# Mutating a nanobody against a PRC-barrel protein

The target was a PRC-barrel domain-containing protein from Nitrososphaerota: MDWKEISNSKKVVRASDQRLCGNVFAEYNENIIVIQGVEIKSREYMIPKSKVDHYDGKEVYLSIPYDKLSEFDF

The starting binder was a nanobody of 125 residues: QVQLQESGGGTVQPGGSLKLSCSAAPEPGISIRAMGWFRQAPGQEREFVAGIQWRTGKTYYADSVKGRFTISRDNAMNAVYLQMNSVKAEDTAVYYCAANVNYNIPLFSELYNYWGQGTQVTVSS

The two are predicted to dock like this:
């Protein structure tokens, strides 16, 4: 998985239930930083790379459902 | 807008200690979400040193300073501090205080909105 390309291109991230989680902003250690929304209204997540199910060349898919994203709040 | 003022820079011997201070003066209605310290040595890019998330108080450190430097804050004074212990020659740099008012992420320079003028730290034997 090419995390340099994914973070530089700000690829879309979806939960296991296909719901939109935001975009990959950057890597940090064994995590990806995902930002959904803009500035003050944004939701910001630090998601372990181990919770990434796959990348299809366009979007990143997590192994966790959208309702569990709050456990990874930044 | 947020005005930032650093102080505490100077010359210190290797293995010594120095404490940097930064006071923030945000305008009414502006809330600080993260503050941090960055540094830049001659001929090098500015690098992250330490950051603190304002809502939780959680701290983050670059690997090169972990265990030697401590970031802390004073919520009442809107101030942040960098306690530098066991300093090394490679710690020589201009140190910048920065504030983020849009994101809670204290790690990345491109997310910081306001920057201080910098304070020089020189480690010399």
């Amino acid at each position: 998985m090419d995390w340099k390309e994914i973070s530089n291109s700000k690829k879309v991230v979806r939960a296991s239930d296909q719901r939109l989680c935001g975009n990959v902003f950057a890597e940090y250690n064994e995590n990806i930083i995902v930002i959904q929304g803009v500035e003050i209204k944004s939701r910001e997540y630090m998601i372990p790379k181990s919770k990434v199910d796959h990348y299809d060349g366009k979007e990143v898919y997590l192994s966790i459902p959208y309702d569990k994203l709050s456990e990874f709040d930044f | 807008q947020v005005q930032l003022q650093e102080s505490g820079g100077g010359t210190v011997q290797p293995g010594g200690s120095l404490k940097l201070s930064c006071s923030a003066a945000p305008e009414p209605g502006i809330s600080i979400r993260a503050m941090g310290w960055f540094r830049q040595a001659p001929g090098q890019e500015r690098e992250f040193v330490a950051g603190i998330q304002w809502r939780t108080g959680k701290t983050y450190y670059a690997d090169s300073v972990k265990g030697r430097f401590t970031i802390s804050r004073d919520n009442a004074m809107n101030a942040v501090y960098l306690q530098m212990n066991s300093v090394k020659a490679e710690d020589t740099a201009v140190y910048y205080c920065a504030a983020n008012v849009n994101y809670n992420i204290p790690l990345f320079s491109e997310l910081y909105n306001y920057w201080g003028q910098g304070t020089q730290v020189t480690v010399s034997s």

The site lay across the target's strands, where Phe25, Ala26, Tyr28, Ile33 and Ile35 formed a largely hydrophobic surface, extended by the terminal Phe74. A more polar edge ran from Glu39 to Glu44. The nanobody covered the strands with CDR3, met Phe74 with CDR2 and reached Ile40 with CDR1.

All structures here were computed, and every statement about binding is a prediction from a modelled interface, not a measurement. Residues are numbered sequentially along each chain, not by an antibody scheme. Each variant was made from, and compared with, the best design so far, called the reference.

## Y60I and Y103W

The variant carrying Y60I in CDR2 and Y103W in CDR3 was predicted to bind more weakly. In the starting binder, Tyr60 rested on target Phe74, while Tyr103 lay against target Ile35, Glu39, Ser42 and Glu44 and hydrogen-bonded to the Glu39 backbone. The variant could not be placed reliably, so its contacts were unknown. Tryptophan may have been too bulky for that edge.

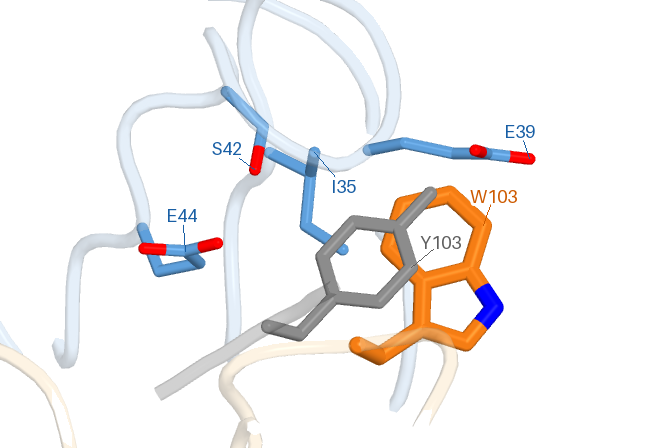
Y103W beside target Ile35, Glu39, Ser42 and Glu44, with the old side chain gray, the new one orange and target residues blue. Here and below, any dashes link polar atoms that lie close in one sampled model; only those that persist from model to model count as bonds in the text.

## P106Y and E110A

With P106Y and E110A, both in CDR3, computed binding went down sharply. Binder Pro106 had touched target Phe74, and binder Glu110 had touched target Phe25. No dependable complex emerged. A large ring at 106 might have crowded Phe74, although the loss of the glutamate could also have mattered.

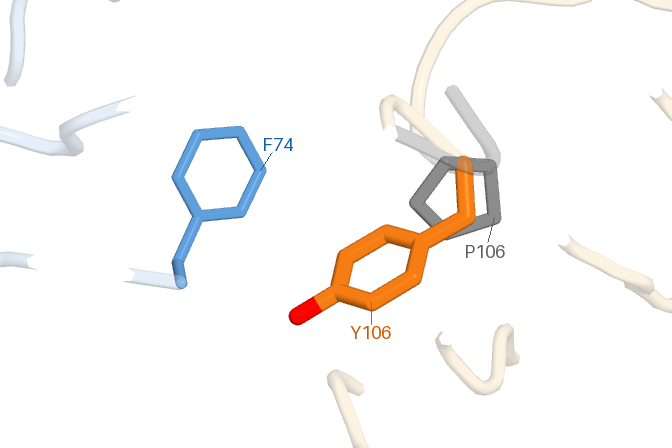
P106Y beside target Phe74.

## Y60F and L107I

Y60F and L107I left predicted binding about the same. Phenylalanine at binder position 60 still met target Phe74, suggesting that the tyrosine hydroxyl was dispensable. In CDR3, Leu107 had spanned target Tyr28 and Phe74, whereas isoleucine reached only Tyr28. The starting design remained the reference.

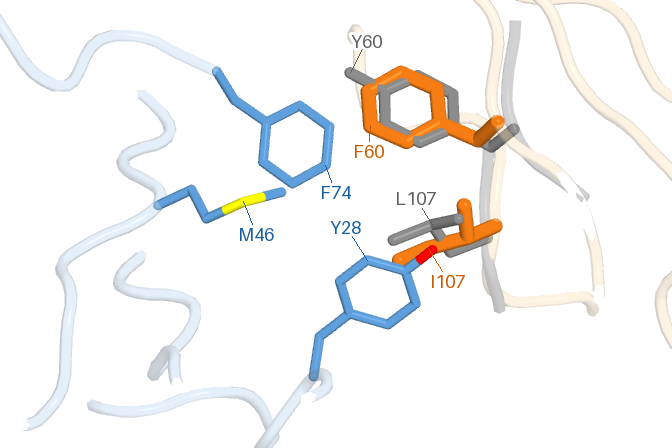
Y60F and L107I with target Tyr28, Met46 and Phe74.

## I105Y and L107E

The CDR3 pair I105Y and L107E made a far poorer predicted binder. Ile105 had nestled among target Ile35, Glu44 and Phe74, with the binder's Leu107 against target Tyr28 and Phe74. The model found no convincing arrangement for the variant. Extra bulk at 105 and the cost of drawing a carboxylate out of water at 107 were both plausible causes.

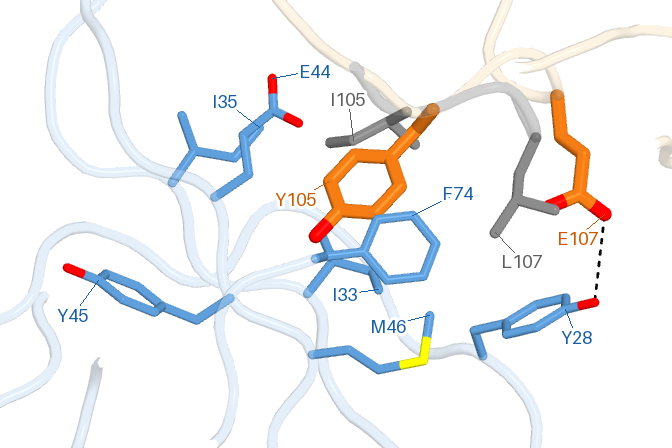
I105Y and L107E among target Tyr28, Ile33, Ile35, Glu44, Met46 and Phe74.

## L107F and L111Y

Together, L107F and L111Y were expected to hurt binding. Both CDR3 leucines had faced aromatic target residues, Leu107 meeting Tyr28 and Phe74, and Leu111 meeting Phe25. Rings often pack well against other rings, but this variant's placement was uncertain, and the contacts did not reveal which mutation was responsible.

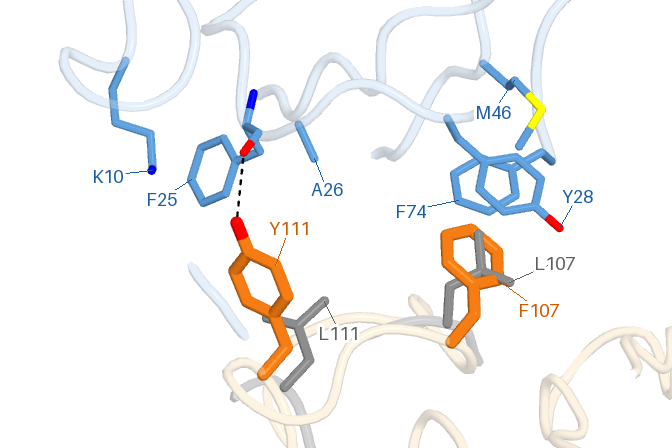
L107F and L111Y near target Phe25, Ala26, Tyr28, Met46 and Phe74.

## R33L and Y103A

R33L in CDR1 and Y103A in CDR3 lowered computed binding. The binder's Arg33 and Tyr103 had hydrogen-bonded to the target backbone at Ile40 and Glu39, respectively. No trustworthy structure was obtained, but neither new side chain can form a hydrogen bond, and alanine covers little surface, so the hold on the polar edge probably suffered.

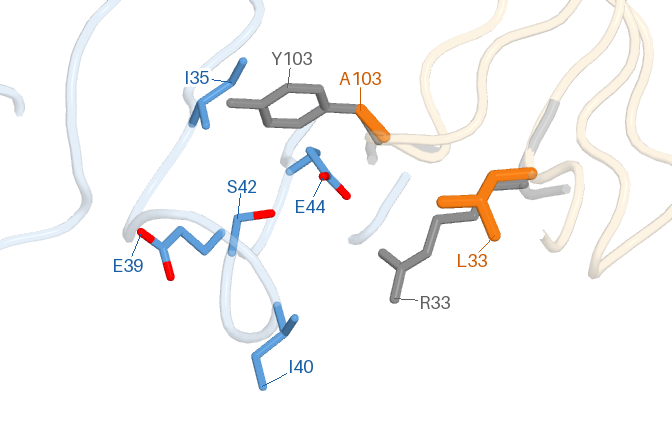
R33L and Y103A with target Ile35, Glu39, Ile40, Ser42 and Glu44.

## Y103W and P106G

A variant combining Y103W with P106G was predicted to bind much more weakly. It replaced the tyrosine lying between target Ile35 and the polar edge, along with the proline touching target Phe74, and had no well-defined binding position. Glycine may have made CDR3 too flexible, compounding any poor fit of the tryptophan.

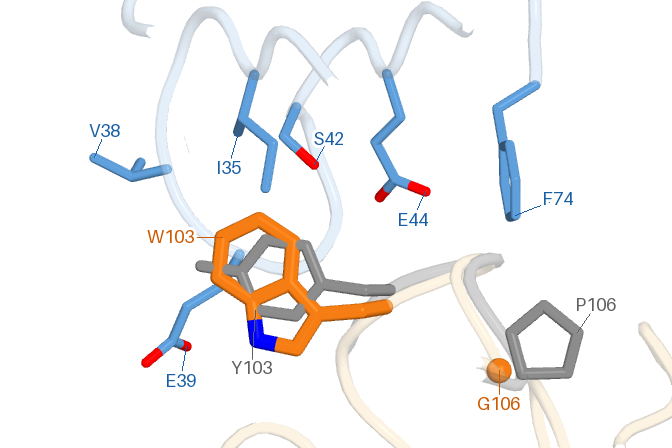
Y103W and P106G near target Ile35, Glu39, Ser42, Glu44 and Phe74.

## Q53S and L107F

Q53S in CDR2 and L107F in CDR3 gave a better predicted binder. Ser53 kept the glutamine's hydrogen bond to the target Phe74 backbone and also packed against that residue. Phe107 retained target Tyr28 and Phe74 and extended to Ile33 and Met46, suggesting that the ring filled this hydrophobic patch more completely.

Elsewhere, binder Arg33 gained a hydrogen bond to the target Ser42 backbone and a salt bridge with Glu44, while binder Arg55 came close to the like-charged target Arg43. Binder Tyr103 lost its hydrogen bond to target Glu39 and its contact with Ser42, and binder Glu110 left target Phe25. Neither mutation was tested alone, and both were carried forward in the new reference.

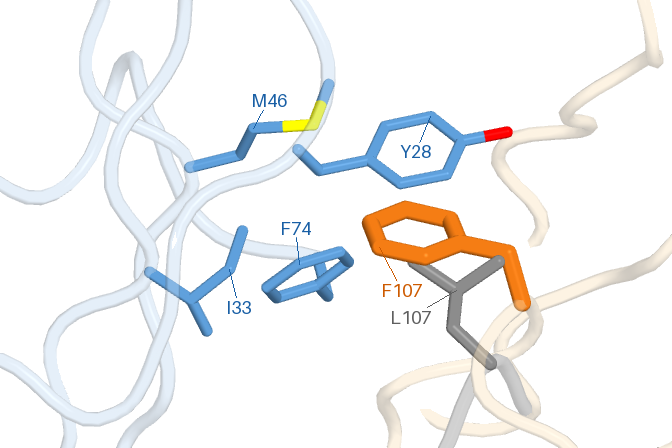
L107F among target Tyr28, Ile33, Met46 and Phe74.

## I105F and F107K

After I105F and F107K, computed binding fell steeply. In the new reference, binder Ile105 touched target Ile33, Ile35, Glu44 and Phe74, adjoining the patch under binder Phe107. The variant could not be positioned with confidence. Lysine would have brought a charge to a nonpolar surface, and phenylalanine may not have fitted the isoleucine's space.

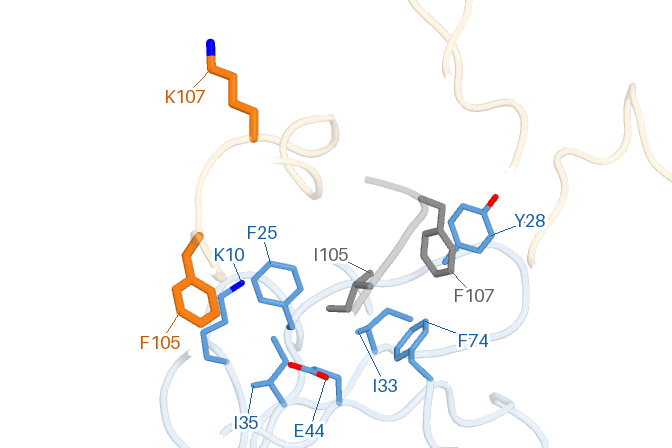
I105F and F107K, laid onto the reference pose, with target Phe25, Tyr28, Ile33, Ile35, Glu44 and Phe74.

## R33E and I105E

Introducing R33E and I105E was expected to hurt binding greatly. Binder Arg33 had formed hydrogen bonds with target Ile40 and Ser42 and a salt bridge with Glu44, which binder Ile105 also touched. The new contacts were unresolved, but both glutamates could have repelled Glu44, and the one at 105 would have suited the target's isoleucines poorly.

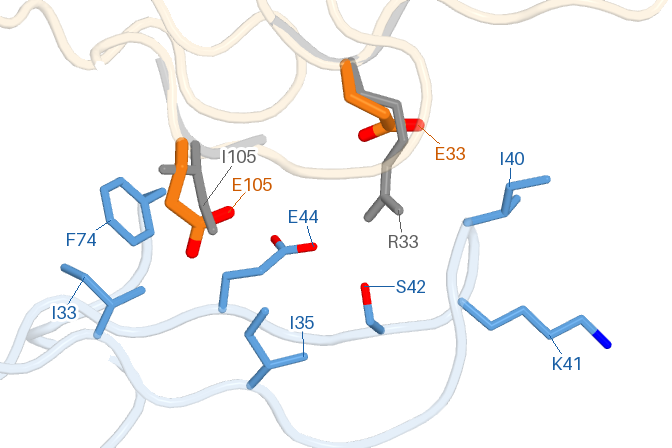
R33E and I105E, overlaid on the reference pose, with target Ile33, Ile35, Ile40, Ser42, Glu44 and Phe74.

## S53Q and Y103R

The reversion S53Q, joined by Y103R, produced a much poorer predicted binder. Ser53 had engaged target Phe74, and the binder's Tyr103 had covered target Ile35, Glu39 and Glu44. Arginine might seem a match for those glutamates, yet no credible complex resulted. Since glutamine had been accommodated at 53 in the starting design, losing the tyrosine was the likelier main cause.

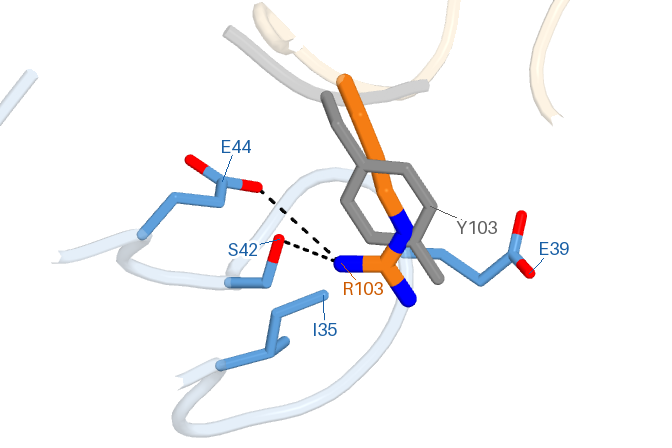
Y103R beside target Ile35, Glu39, Ser42 and Glu44.

## Y60T and I105K

With Y60T and I105K, the nanobody was predicted to bind far more weakly. Its Tyr60 had lain against target Met46 and Phe74, which threonine might have been too short to reach. Lysine at 105 could in principle have paired with target Glu44, but would also have brought charge near Ile33 and Ile35. The modelled complex was too uncertain to confirm either idea.

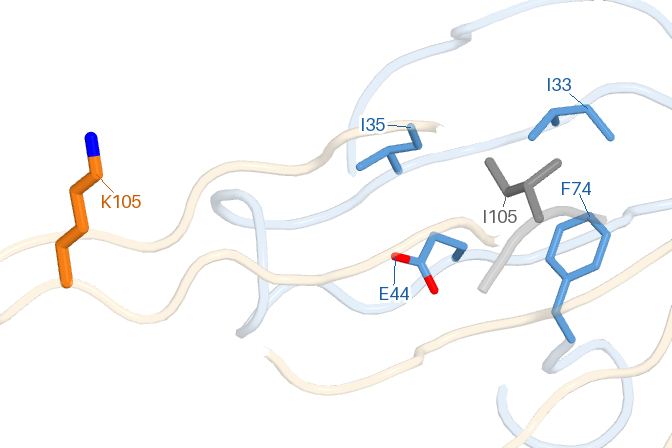
I105K, superimposed on the reference pose, with target Ile33, Ile35, Glu44 and Phe74.

## K58W and Y60H

The CDR2 mutations K58W and Y60H left computed binding essentially unchanged. Lys58 had hydrogen-bonded to the target Asp73 backbone. Trp58 instead took over Tyr60's packing against target Met46 and Phe74, while His60 hydrogen-bonded to target Tyr28.

Binder Arg55 gained a salt bridge with target Glu44 and a hydrogen bond to its backbone, and binder Tyr103 traded target Glu44 for Phe25. Binder Ser53 stopped packing against target Phe74, and binder Asn104 lost a hydrogen bond to target Glu44. Gains and losses apparently cancelled, and the reference was kept.

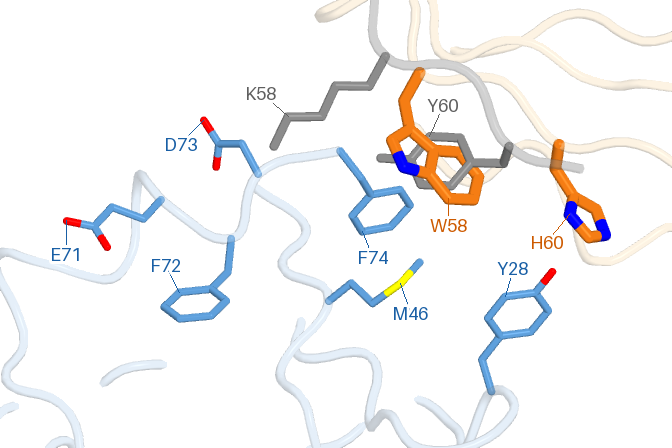
K58W and Y60H with target Tyr28, Met46 and Glu71 through Phe74.

## F107Y and F108L

F107Y and F108L sent computed binding down a long way. These neighbouring CDR3 rings had shared target Tyr28 and Ile33, with Phe107 also covering target Met46 and Phe74, and Phe108 covering target Phe25 and Ala26. No reliable placement was found. A hydroxyl buried without a partner at 107, or reduced coverage at 108, could have explained the loss.

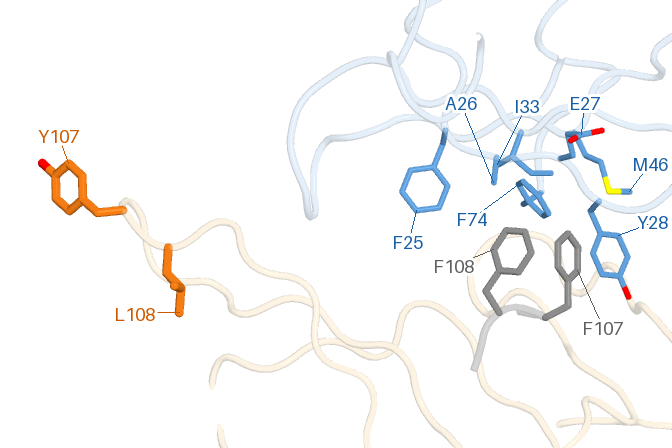
F107Y and F108L, laid onto the reference pose, with target Phe25, Ala26, Tyr28, Ile33, Met46 and Phe74.

## R33M and K58W

Pairing R33M with K58W gave a far poorer predicted binder. The mutations removed positive charges that had met the target near acidic residues, Arg33 at target Glu44 and Lys58 at target Asp73. The variant's contacts could not be established. Because Trp58 had been tolerated alongside His60, suspicion fell more on methionine, which cannot reproduce arginine's salt bridge or donate its hydrogen bonds.

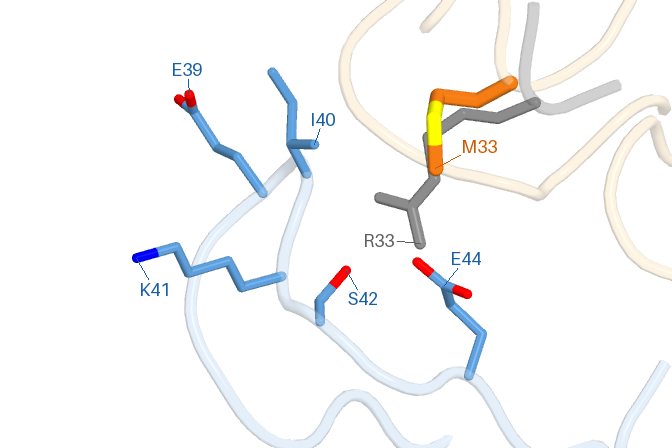
R33M near target Glu39, Ile40, Lys41, Ser42 and Glu44.

## S53Y and I105L

The combination of S53Y and I105L was expected to hurt binding severely. The binder's small Ser53 had sat against target Phe74, where tyrosine may have lacked room. Leucine kept position 105 hydrophobic, but its different branching might have fitted target Ile33 and Ile35 less well. Without a dependable structure, both explanations remained open.

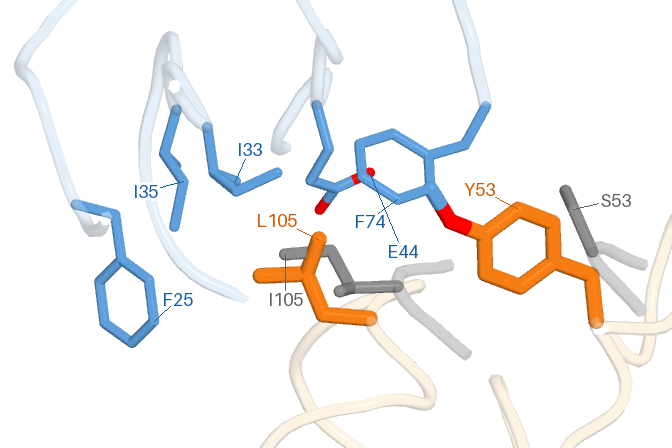
S53Y and I105L with target Phe25, Ile33, Ile35, Glu44 and Phe74.

## P106V and S109E

The CDR3 variant with P106V and S109E was predicted to bind much more tightly. Direct contacts did not explain the gain: Val106 only grazed target Phe74, against which proline had packed, and neither serine nor glutamate at 109 touched the target consistently. The pair may have favored a loop shape that presented neighbouring side chains better. Both mutations entered the reference.

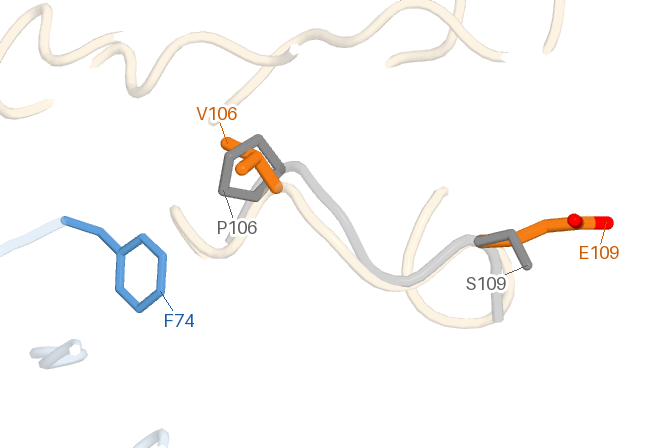
P106V and S109E shown with target Phe74.

## Y60A and F108Y

On adding Y60A and F108Y, computed binding dropped heavily. Alanine removed the binder ring that had rested on target Met46 and Phe74, while tyrosine added a hydroxyl to the ring facing target Phe25, Ala26, Tyr28 and Ile33. The complex was poorly defined, and either lost packing or an ill-placed polar group could have been responsible.

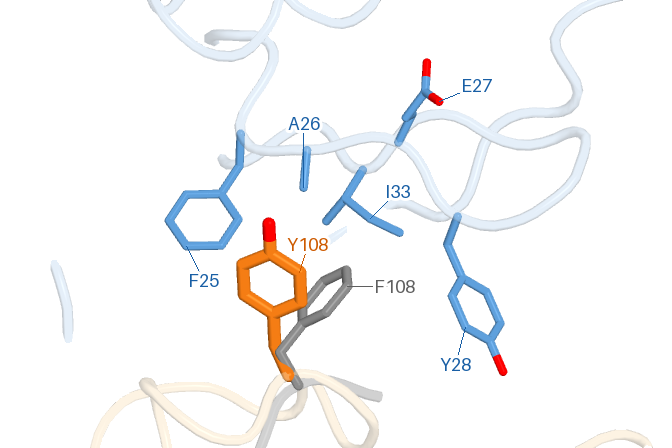
F108Y beside target Phe25, Ala26, Glu27, Tyr28 and Ile33.

## The design with Q53S, P106V, L107F and S109E

The best design carried these four mutations and was predicted to bind far more tightly than the starting nanobody: QVQLQESGGGTVQPGGSLKLSCSAAPEPGISIRAMGWFRQAPGQEREFVAGISWRTGKTYYADSVKGRFTISRDNAMNAVYLQMNSVKAEDTAVYYCAANVNYNIVFFEELYNYWGQGTQVTVSS

Its interface was modelled with confidence. CDR3 covered the strands, with the backbones of Asn102 and Asn104 hydrogen-bonding to target Ile40 and Glu44, respectively. In CDR2, Ser53, Thr56 and Lys58 hydrogen-bonded to the backbone of the target's last few residues, and Arg55 formed a salt bridge with target Asp73 while remaining near Arg43.

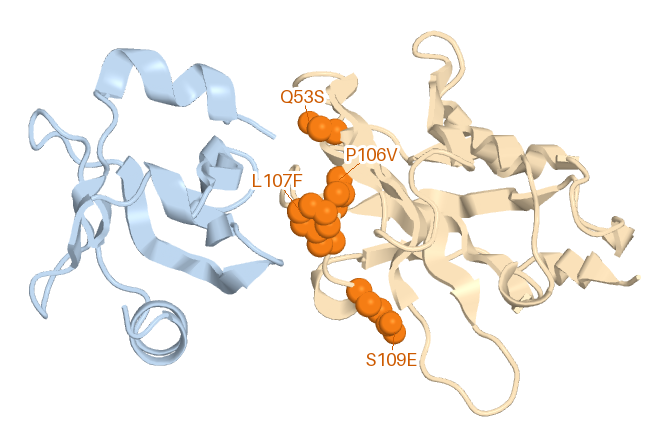
The whole final complex, with the target pale blue, the binder pale orange and the side chains that differ from the start as orange spheres.

## What this target wants from a binder

The predictions favored a hydrophobic CDR3 core: Ile105 over target Ile33 and Ile35, Phe107 among target Tyr28, Ile33, Met46 and Phe74, and Phe108 and Leu111 against target Phe25. Around it, they favored binder Tyr103 and Arg33 at the polar edge, a small hydrogen-bonding residue at 53, and a CDR2 aromatic ring against target Met46 and Phe74. Binder Val106 and Glu109 were favored as a pair despite making little contact.

Because mutations came in pairs, preferences at single positions remained inferences. With that caution, the predictions argued against charge at binder positions 105 and 107, large rings at 53, 105 and 106, glycine at 106, nonaromatic residues at 60, hydroxyls on the rings at 107 and 108, and replacing Arg33 or Tyr103.